The starting design is a nanobody of 119 residues, modelled against a largely helical surface of its target, a DUF3387 domain-containing protein.

Target sequence: MLNDLLLPMFDDEYYPDVLVAEVRESIKKFAKKVAKSNLSENDIYHFAQETITEINKMKPQFEDLDSSLDDTAADYIAEAMMMVVQDQGYMDIEMEELVATREW

Starting nanobody: QVQLQESGGGLVQAGGSLRLSCAASGFRGRVFGAGWYRQAPGKEREFVAWIYTVGYINYADSVKGRFTISRDNAKNTVYLQMNSLKPEDTAVYYCARFSFVSGQLGQYWGQGTQVTVSS

Predicted complex (target, then binder):
Amino acid sequence: MLNDLLLPMFDDEYYPDVLVAEVRESIKKFAKKVAKSNLSENDIYHFAQETITEINKMKPQFEDLDSSLDDTAADYIAEAMMMVVQDQGYMDIEMEELVATREW
Amino acid sequence: QVQLQESGGGLVQAGGSLRLSCAASGFRGRVFGAGWYRQAPGKEREFVAWIYTVGYINYADSVKGRFTISRDNAKNTVYLQMNSLKPEDTAVYYCARFSFVSGQLGQYWGQGTQVTVSS
């Protein structure tokens, strides 16, 4: 599952592979935090906020390479984060809240 | 305009099977995440199954082993094969797709198809 994160984004030539790999590493870090036991929904959303903050910092790098963090990137990233939380059994998590702090 | 249309619902005896279909139109992208929710009278809508863009699949515990979600990307259609049906599965079944548009999450729902399981 973790090695499949963001495969559609890697396959999309609009996004630089090196930057997509950095996004994947941020989501892998999120996955490790979510794998801990006894988490509340608020804990999940807090970890998601940290992950989205890391990704927000990459926005200028995407733009420098004639790309962007756009609606399609939001689809890929939000789906990946939802897969991570559901794989750990958190089924009541709202997708929009996972990425609510994005600046893209 | 994104549209989702369910079909395949009906009345079936307990232990029987039904296959629901959800045809999608008006969306961009050829491979997509989509799934099924259901709502029984007087209850909140509950998750049933989801297939992600990469093909990863999740089921609610109450349907694992009995229901199978699949998709046909060429037809933009998602299916729910429901086996070993129980009266507790009686509900309106909705297909769903979530996609961001102009920075906001669009939640697209079909109109629903009734599944009634009699004893």
């Amino acid at each position: 599952m973790l090695n499949d994160l963001l495969l559609p984004m890697f396959d999309d030539e609009y996004y630089p592979d090196v930057l997509v790999a950095e996004v994947r590493e941020s989501i892998k870090k999120f996955a490790k935090k979510v794998a801990k036991s006894n988490l509340s929904e608020n804990d999940i959303y807090h970890f998601a906020q940290e992950t989205i903050t890391e990704i927000n910092k990459m926005k200028p790098q995407f733009e420098d390479l004639d790309s962007s963090l756009d609606d399609t990137a939001a689809d890929y990233i939000a789906e990946a984060m939802m897969m991570v939380v559901q794989d750990q059994g958190y089924m009541d998590i709202e997708m929009e809240e996972l990425v609510a702090t994005r600046e893209w | 305009q994104v549209q989702l249309q369910e079909s395949g619902g009906g009345l079936v005896q307990a232990g029987g099977s039904l296959r629901l279909s959800c045809a999608a139109s008006g969306f961009r992208g050829r491979v997509f995440g989509a799934g099924w929710y259901r709502q029984a009278p007087g209850k909140e809508r509950e998750f049933v199954a989801w297939i992600y863009t990469v093909g990863y699949i999740n089921y609610a515990d109450s349907v694992k082993g009995r229901f199978t979600i699949s998709r046909d990307n060429a037809k933009n259609t998602v299916y729910l094969q429901m086996n070993s049906l129980k009266p507790e599965d009686t509900a309106v079944y909705y297909c769903a797709r979530f996609s961001f548009v102009s920075g906001q999450l669009g939640q697209y729902w079909g109109q629903g198809t009734q599944v009634t399981v009699s004893s």

Numbering runs sequentially along each chain and follows no antibody convention. Both the structures and the effect of each substitution are inferred from computation, not measured.

Two loops make most of the contact. In CDR2, Y52 lies against target E79, M82 and M83, while T53 and V54 meet target P8. Hydrogen bonds run from Y52 and N58 to target Q86, from T53 to target E79, and from Y56 to target D87. In CDR3, F100 settles among target D71, A74, D75, A78, V99 and R102, S102 and G103 add backbone hydrogen bonds, and L105 rests on target M95 and E96.

Each mutant is made from, and compared with, the current lead, meaning the best design so far. Substitutions are always in the binder.

## Mutant 1: Y52W

What Y52W produces is far weaker predicted binding. The tyrosine lies on target E79, M82 and M83 and bonds to Q86, but with tryptophan the nanobody cannot be placed reliably. The double ring may be too bulky for this patch.

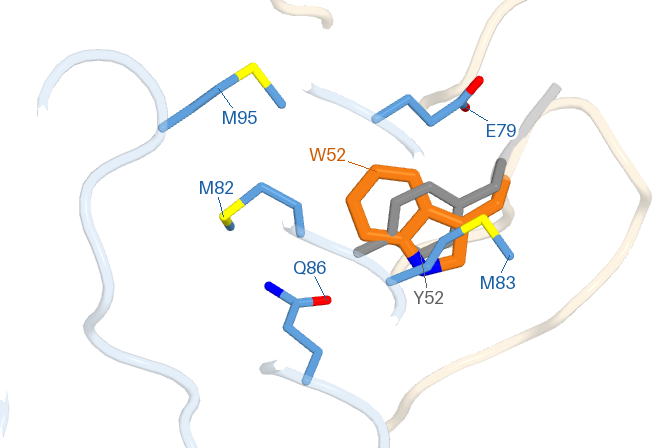
Y52W, with the old side chain in gray, the new one in orange, and target E79, M82, M83, Q86 and M95 in blue. Each close-up shows one of several predicted models, with close polar atoms joined by dashes; the text counts only contacts that most of the models share.

## Mutant 2: N58D

The N58D mutant shows greatly reduced binding in the prediction. Asparagine forms a hydrogen bond with target Q86, whereas aspartate yields no dependable pose. Plausibly it is costly to trade a hydrogen-bond donor for a negative charge near target D87.

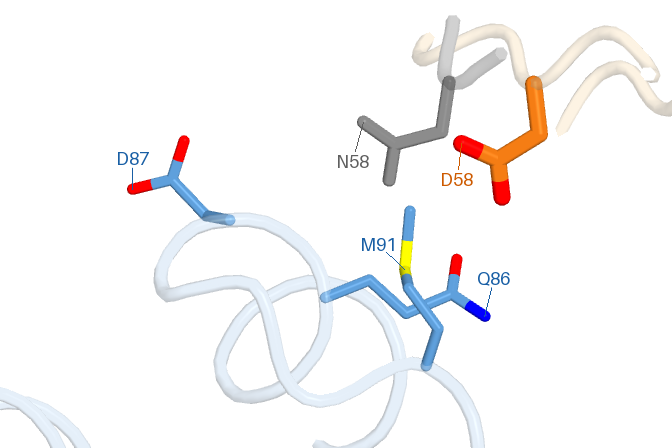
N58D beside target Q86, D87 and M91.

## Mutant 3: G29N

With G29N, the nanobody is expected to associate far less readily than the current lead. This CDR1 glycine has no lasting contact with the target, and the mutant's placement is uncertain, so contacts do not explain the loss. The loop may need a backbone shape that glycine adopts easily.

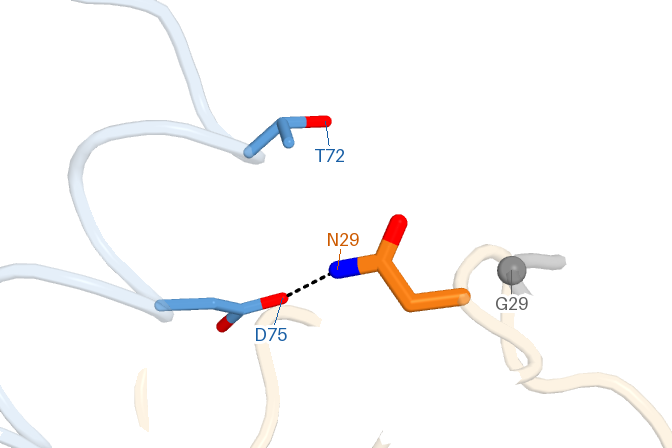
G29N with target T72 and D75.

## Mutant 4: G103V

If the binder is given G103V, it is predicted to bind much worse. Glycine makes backbone hydrogen bonds to target D71 and R102, and no convincing pose emerges with valine. A branched side chain may crowd this close approach or strain the loop.

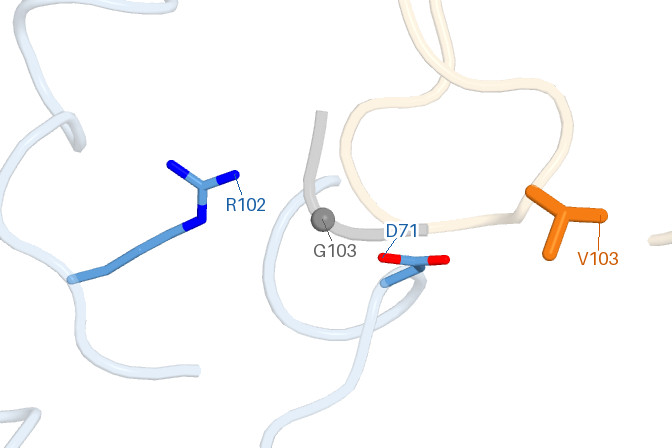
G103V laid onto the earlier design's pose, near target D71 and R102.

## Mutant 5: F100H

Taken alone, F100H is modelled as binding far less tightly than the current lead. Histidine still touches target D71 and A74 and forms a hydrogen bond to D75, but it loses target A78, V99 and R102. Binder S102 and G103 also lose their backbone bonds to target D71. The smaller, more polar ring seems unable to fill this partly nonpolar site.

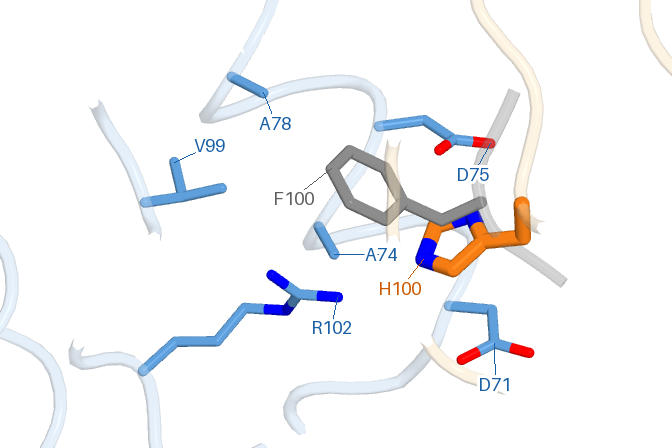
F100H among target D71, A74, D75, A78, V99 and R102.

## Mutant 6: F100W

It seems that F100W, placed in the current lead, is unfavorable to predicted binding. Tryptophan keeps the phenylalanine's contacts and adds target E96, while binder R30 gains a hydrogen bond to target Y76 and binder T53 presses against target E79. These gains do not explain the decline, and they warn against judging a design by its number of contacts.

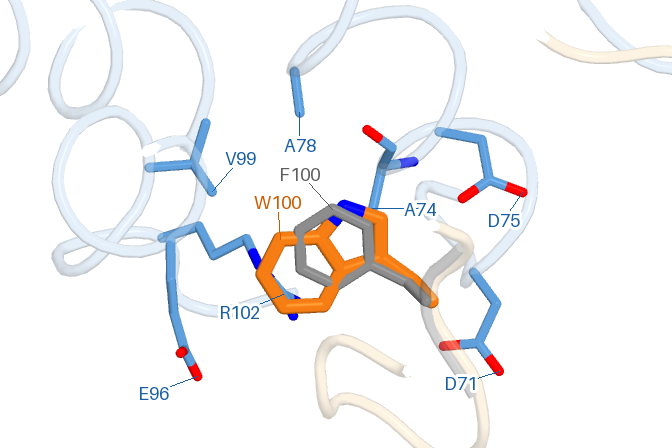
F100W among target D71, A74, D75, A78, E96, V99 and R102.

## Mutant 7: Y52F

Y52F produces tighter computed binding and is carried forward in the current lead. The ring stays against target E79, M82 and M83, and the hydrogen bond to target Q86 disappears with the hydroxyl. Beside two methionines, that bond may not repay the cost of stripping water from a polar group.

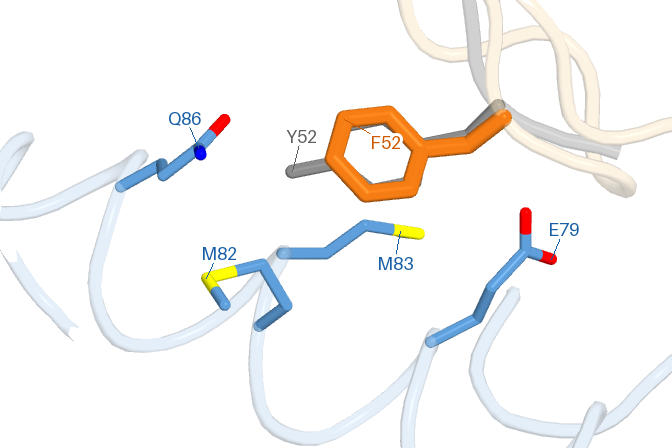
Y52F against target E79, M82, M83 and Q86.

## Mutant 8: G103A

The G103A mutant shows essentially unchanged predicted binding, so the current lead keeps glycine. Alanine preserves the backbone hydrogen bonds to target D71 and R102. Together with the valine result, this suggests room for a methyl group but not for a branched side chain.

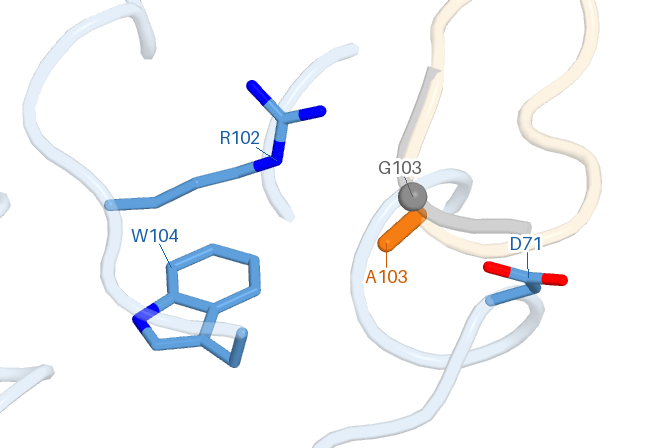
G103A near target D71, R102 and W104.

## Mutant 9: R30P

Carrying R30P, the nanobody is expected to associate more readily, and this substitution joins Y52F in the current lead. Arginine has no consistent partner, whereas proline rests against target Y76. Elsewhere, binder Y56 gains packing with target D87, and binder S99 loses a hydrogen bond to target D75. Proline sits well on aromatic rings and may also steady CDR1.

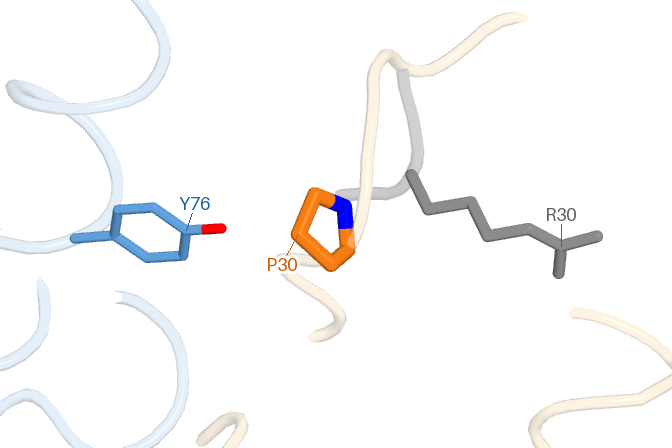
R30P beside target Y76.

## Mutant 10: V54I

Given V54I, the binder is predicted to bind about as well as before, and valine stays. Isoleucine retains target P8 and M83 and also reaches D4. An extra carbon brushing an acidic residue probably has little to offer.

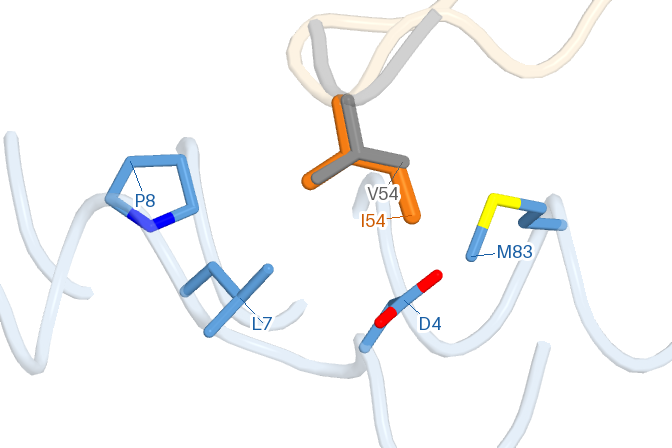
V54I with target D4, L7, P8 and M83.

## Mutant 11: F52V

On its own, F52V is computed to bind far less tightly than the current lead. Phenylalanine spans target E79, M82 and M83, while the valine mutant has no trustworthy pose. Nonpolar character is apparently not enough here without the ring's reach and flat face.

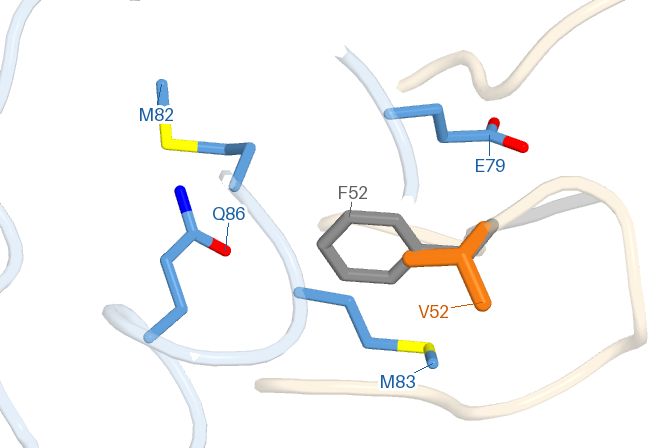
F52V laid onto the earlier design's pose, with target E79, M82, M83 and Q86.

## Mutant 12: F52Y

In the current lead, F52Y appears unfavorable to modelled binding. Tyrosine keeps the ring's contacts and restores the hydrogen bond to target Q86, and binder S99 again bonds to target D75. The preference for phenylalanine therefore holds with either arginine or proline at binder position 30, despite the bonds it forgoes.

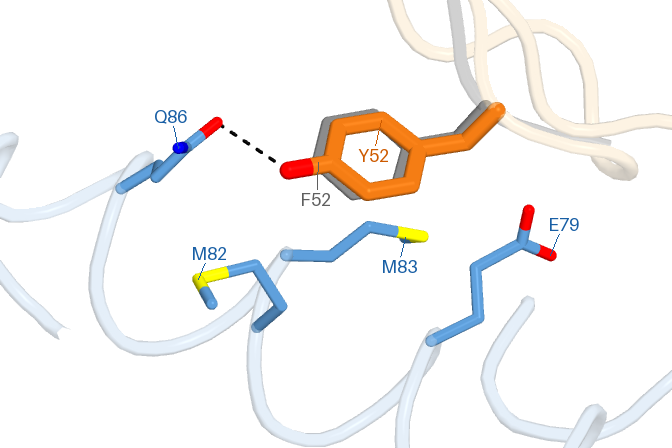
F52Y against target E79, M82, M83 and Q86.

## Mutant 13: L105Y

What L105Y brings is weaker predicted binding. Tyrosine touches target M95 and E96 just as leucine does, but over in CDR1, binder R28 loses its contact with target D71, its hydrogen bond to T72 and its salt bridge with D75. The larger side chain may disturb how the loops sit.

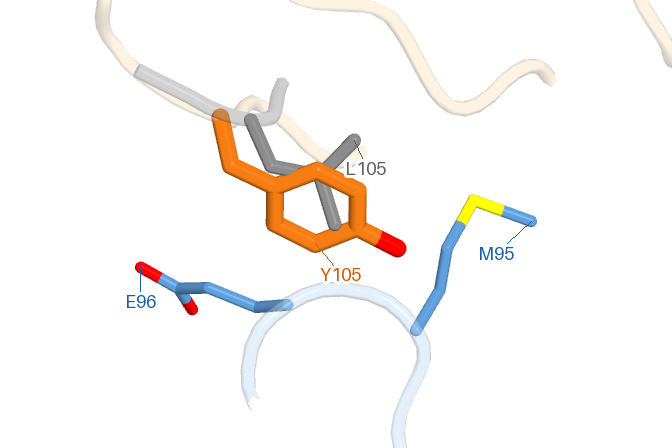
L105Y beside target M95 and E96.

## Mutant 14: F52K

The F52K mutant shows sharply reduced binding in the computation. The nanobody adopts a different pose, in which lysine bonds to the backbone of target V34 and S37 and both touches and bonds to target Q88. A charged side chain presumably suits the methionine patch poorly, even with target E79 nearby.

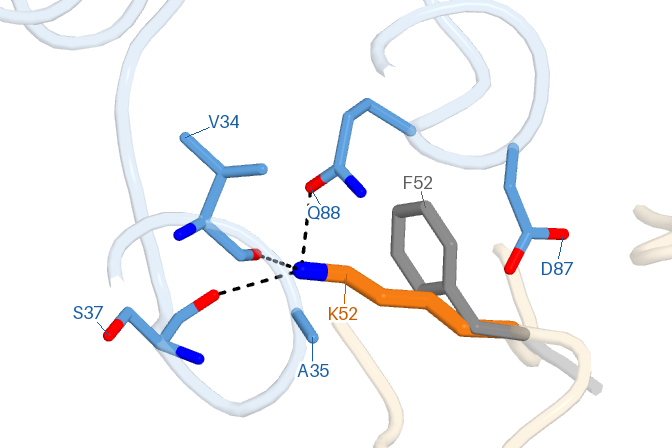
F52K with the old binder laid onto the new pose, near target V34, A35, S37, D87 and Q88.

## Mutant 15: F98I

With F98I, the nanobody is predicted to associate much less readily than the current lead. Either side chain touches target M95, and binder F52 gains contact with target Q86. However, binder R28 loses its bonds to target T72 and D75, and binder T53 leaves target P8. The ring in CDR3 may help brace the surrounding interface.

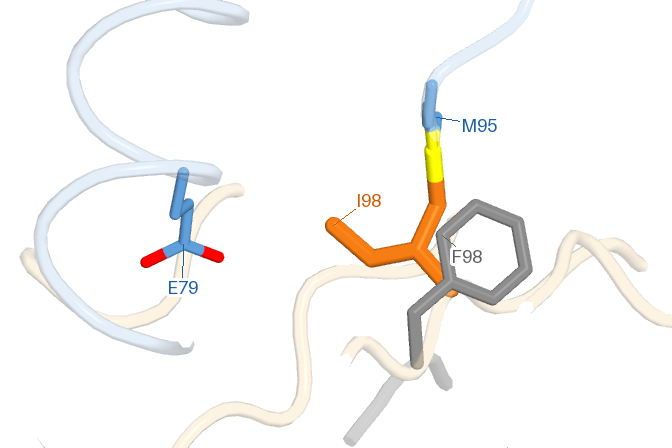
F98I with target E79 and M95.

## Mutant 16: W50F

If the binder receives W50F, it is expected to bind worse. Neither residue holds a stable contact with the target in this pose, so the contacts offer no explanation. Tryptophan may support neighboring binder residues.

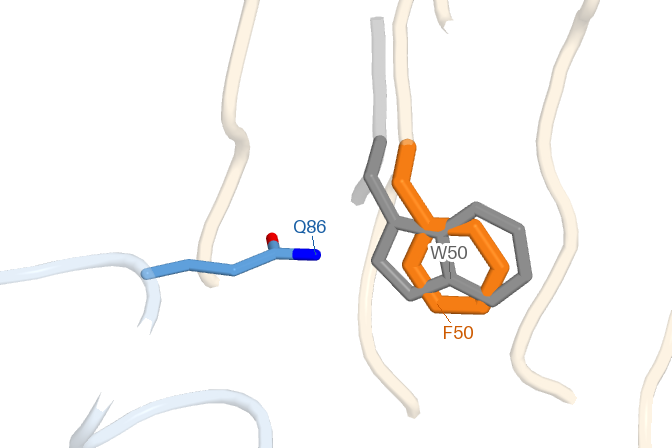
W50F with target Q86.

## Mutant 17: P30L

Taken alone, P30L gives a nanobody predicted to bind far less tightly than the current lead. Leucine fails to keep proline's contact with target Y76. Binder R28 also parts from target D71 and D75, and binder T53 from target P8. Since arginine and leucine both trail proline, its compact, constrained ring probably matters more than nonpolar bulk.

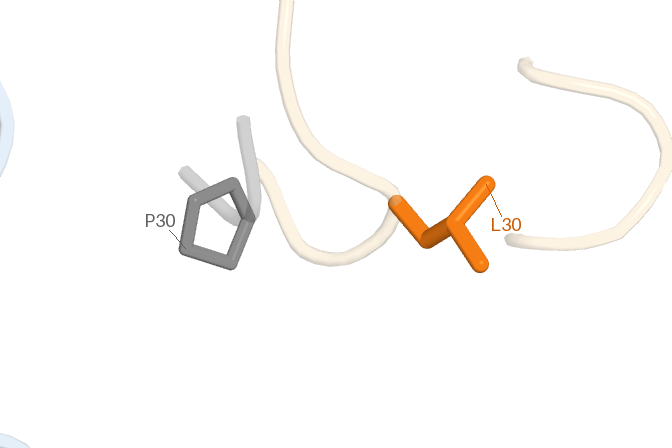
P30L with the old binder laid onto the new pose and no target residue near enough to draw.

## Mutant 18: L105M

It seems that L105M is unfavorable to computed binding. Methionine meets the same target residues as leucine, M95 and E96, leaving the decline unexplained by contacts. With tyrosine also falling short, leucine's particular shape may be what fits.

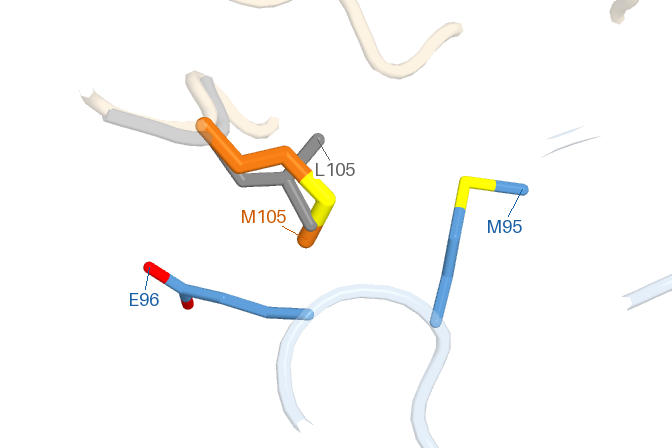
L105M beside target M95 and E96.

## Mutant 19: V101S

What V101S produces is tighter predicted binding, and it enters the current lead. Valine only grazes target D71, whereas serine forms hydrogen bonds to target T72 and D75, along with a backbone bond to D75. A small hydroxyl side chain plausibly suits this polar, acidic spot.

The pose shifts as well. Binder P30 gains contact with target T72, binder V31 with target E79, and framework F47 with target Q86. Binder R28 gives up target D71, T72 and D75, so losing those contacts does not always signal a poorer design.

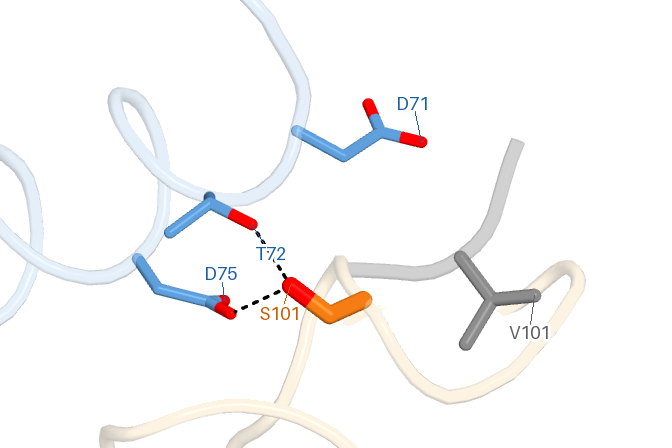
V101S with target D71, T72 and D75.

## The resulting design

The best design combines Y52F, R30P and V101S. It is predicted to bind far better than the starting nanobody, and its interface is modelled with confidence.

Final nanobody: QVQLQESGGGLVQAGGSLRLSCAASGFRGPVFGAGWYRQAPGKEREFVAWIFTVGYINYADSVKGRFTISRDNAKNTVYLQMNSLKPEDTAVYYCARFSFSSGQLGQYWGQGTQVTVSS

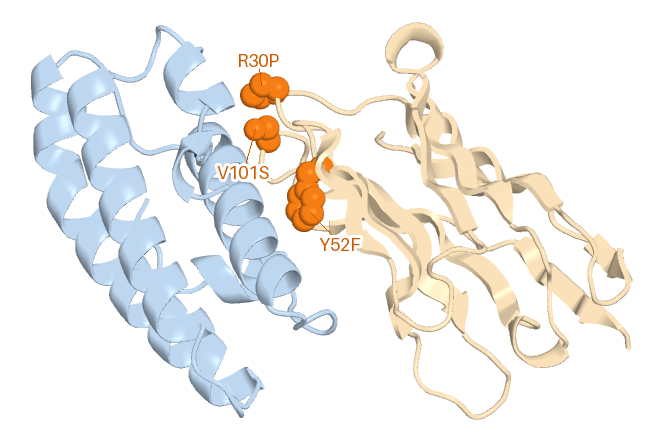
The whole final complex, with the target in pale blue, the binder in pale orange, and the side chains from R30P, Y52F and V101S as orange spheres.

## What this target wants

The predictions favor phenylalanine at three binder positions. In the final pose, F52 covers target E79, M82, M83 and Q86, F98 meets target D75, A78 and M95, and F100 lies on target A74, D75, E96 and V99. Every alternative tried at these positions fares worse, whether larger, smaller or more polar. In CDR1, the predictions favor proline at position 30, against target T72 and Y76.

Around these rings, neutral polar side chains supply hydrogen bonds: S101 to target T72 and D75, and N58 to target Q86. Binder T53 and Y56 bond to target E79 and D87 respectively, though neither is tested by substitution. Before the pose shifts, binder W50 and L105 outperform their replacements, while isoleucine at 54 and alanine at 103 are tolerated without gain.

The predictions argue against a positive charge at binder position 52, a negative charge at 58, and replacing glycine with asparagine at 29 or valine at 103. Overall they favor a side chain whose size and polarity match its patch of the target over one that merely adds contacts.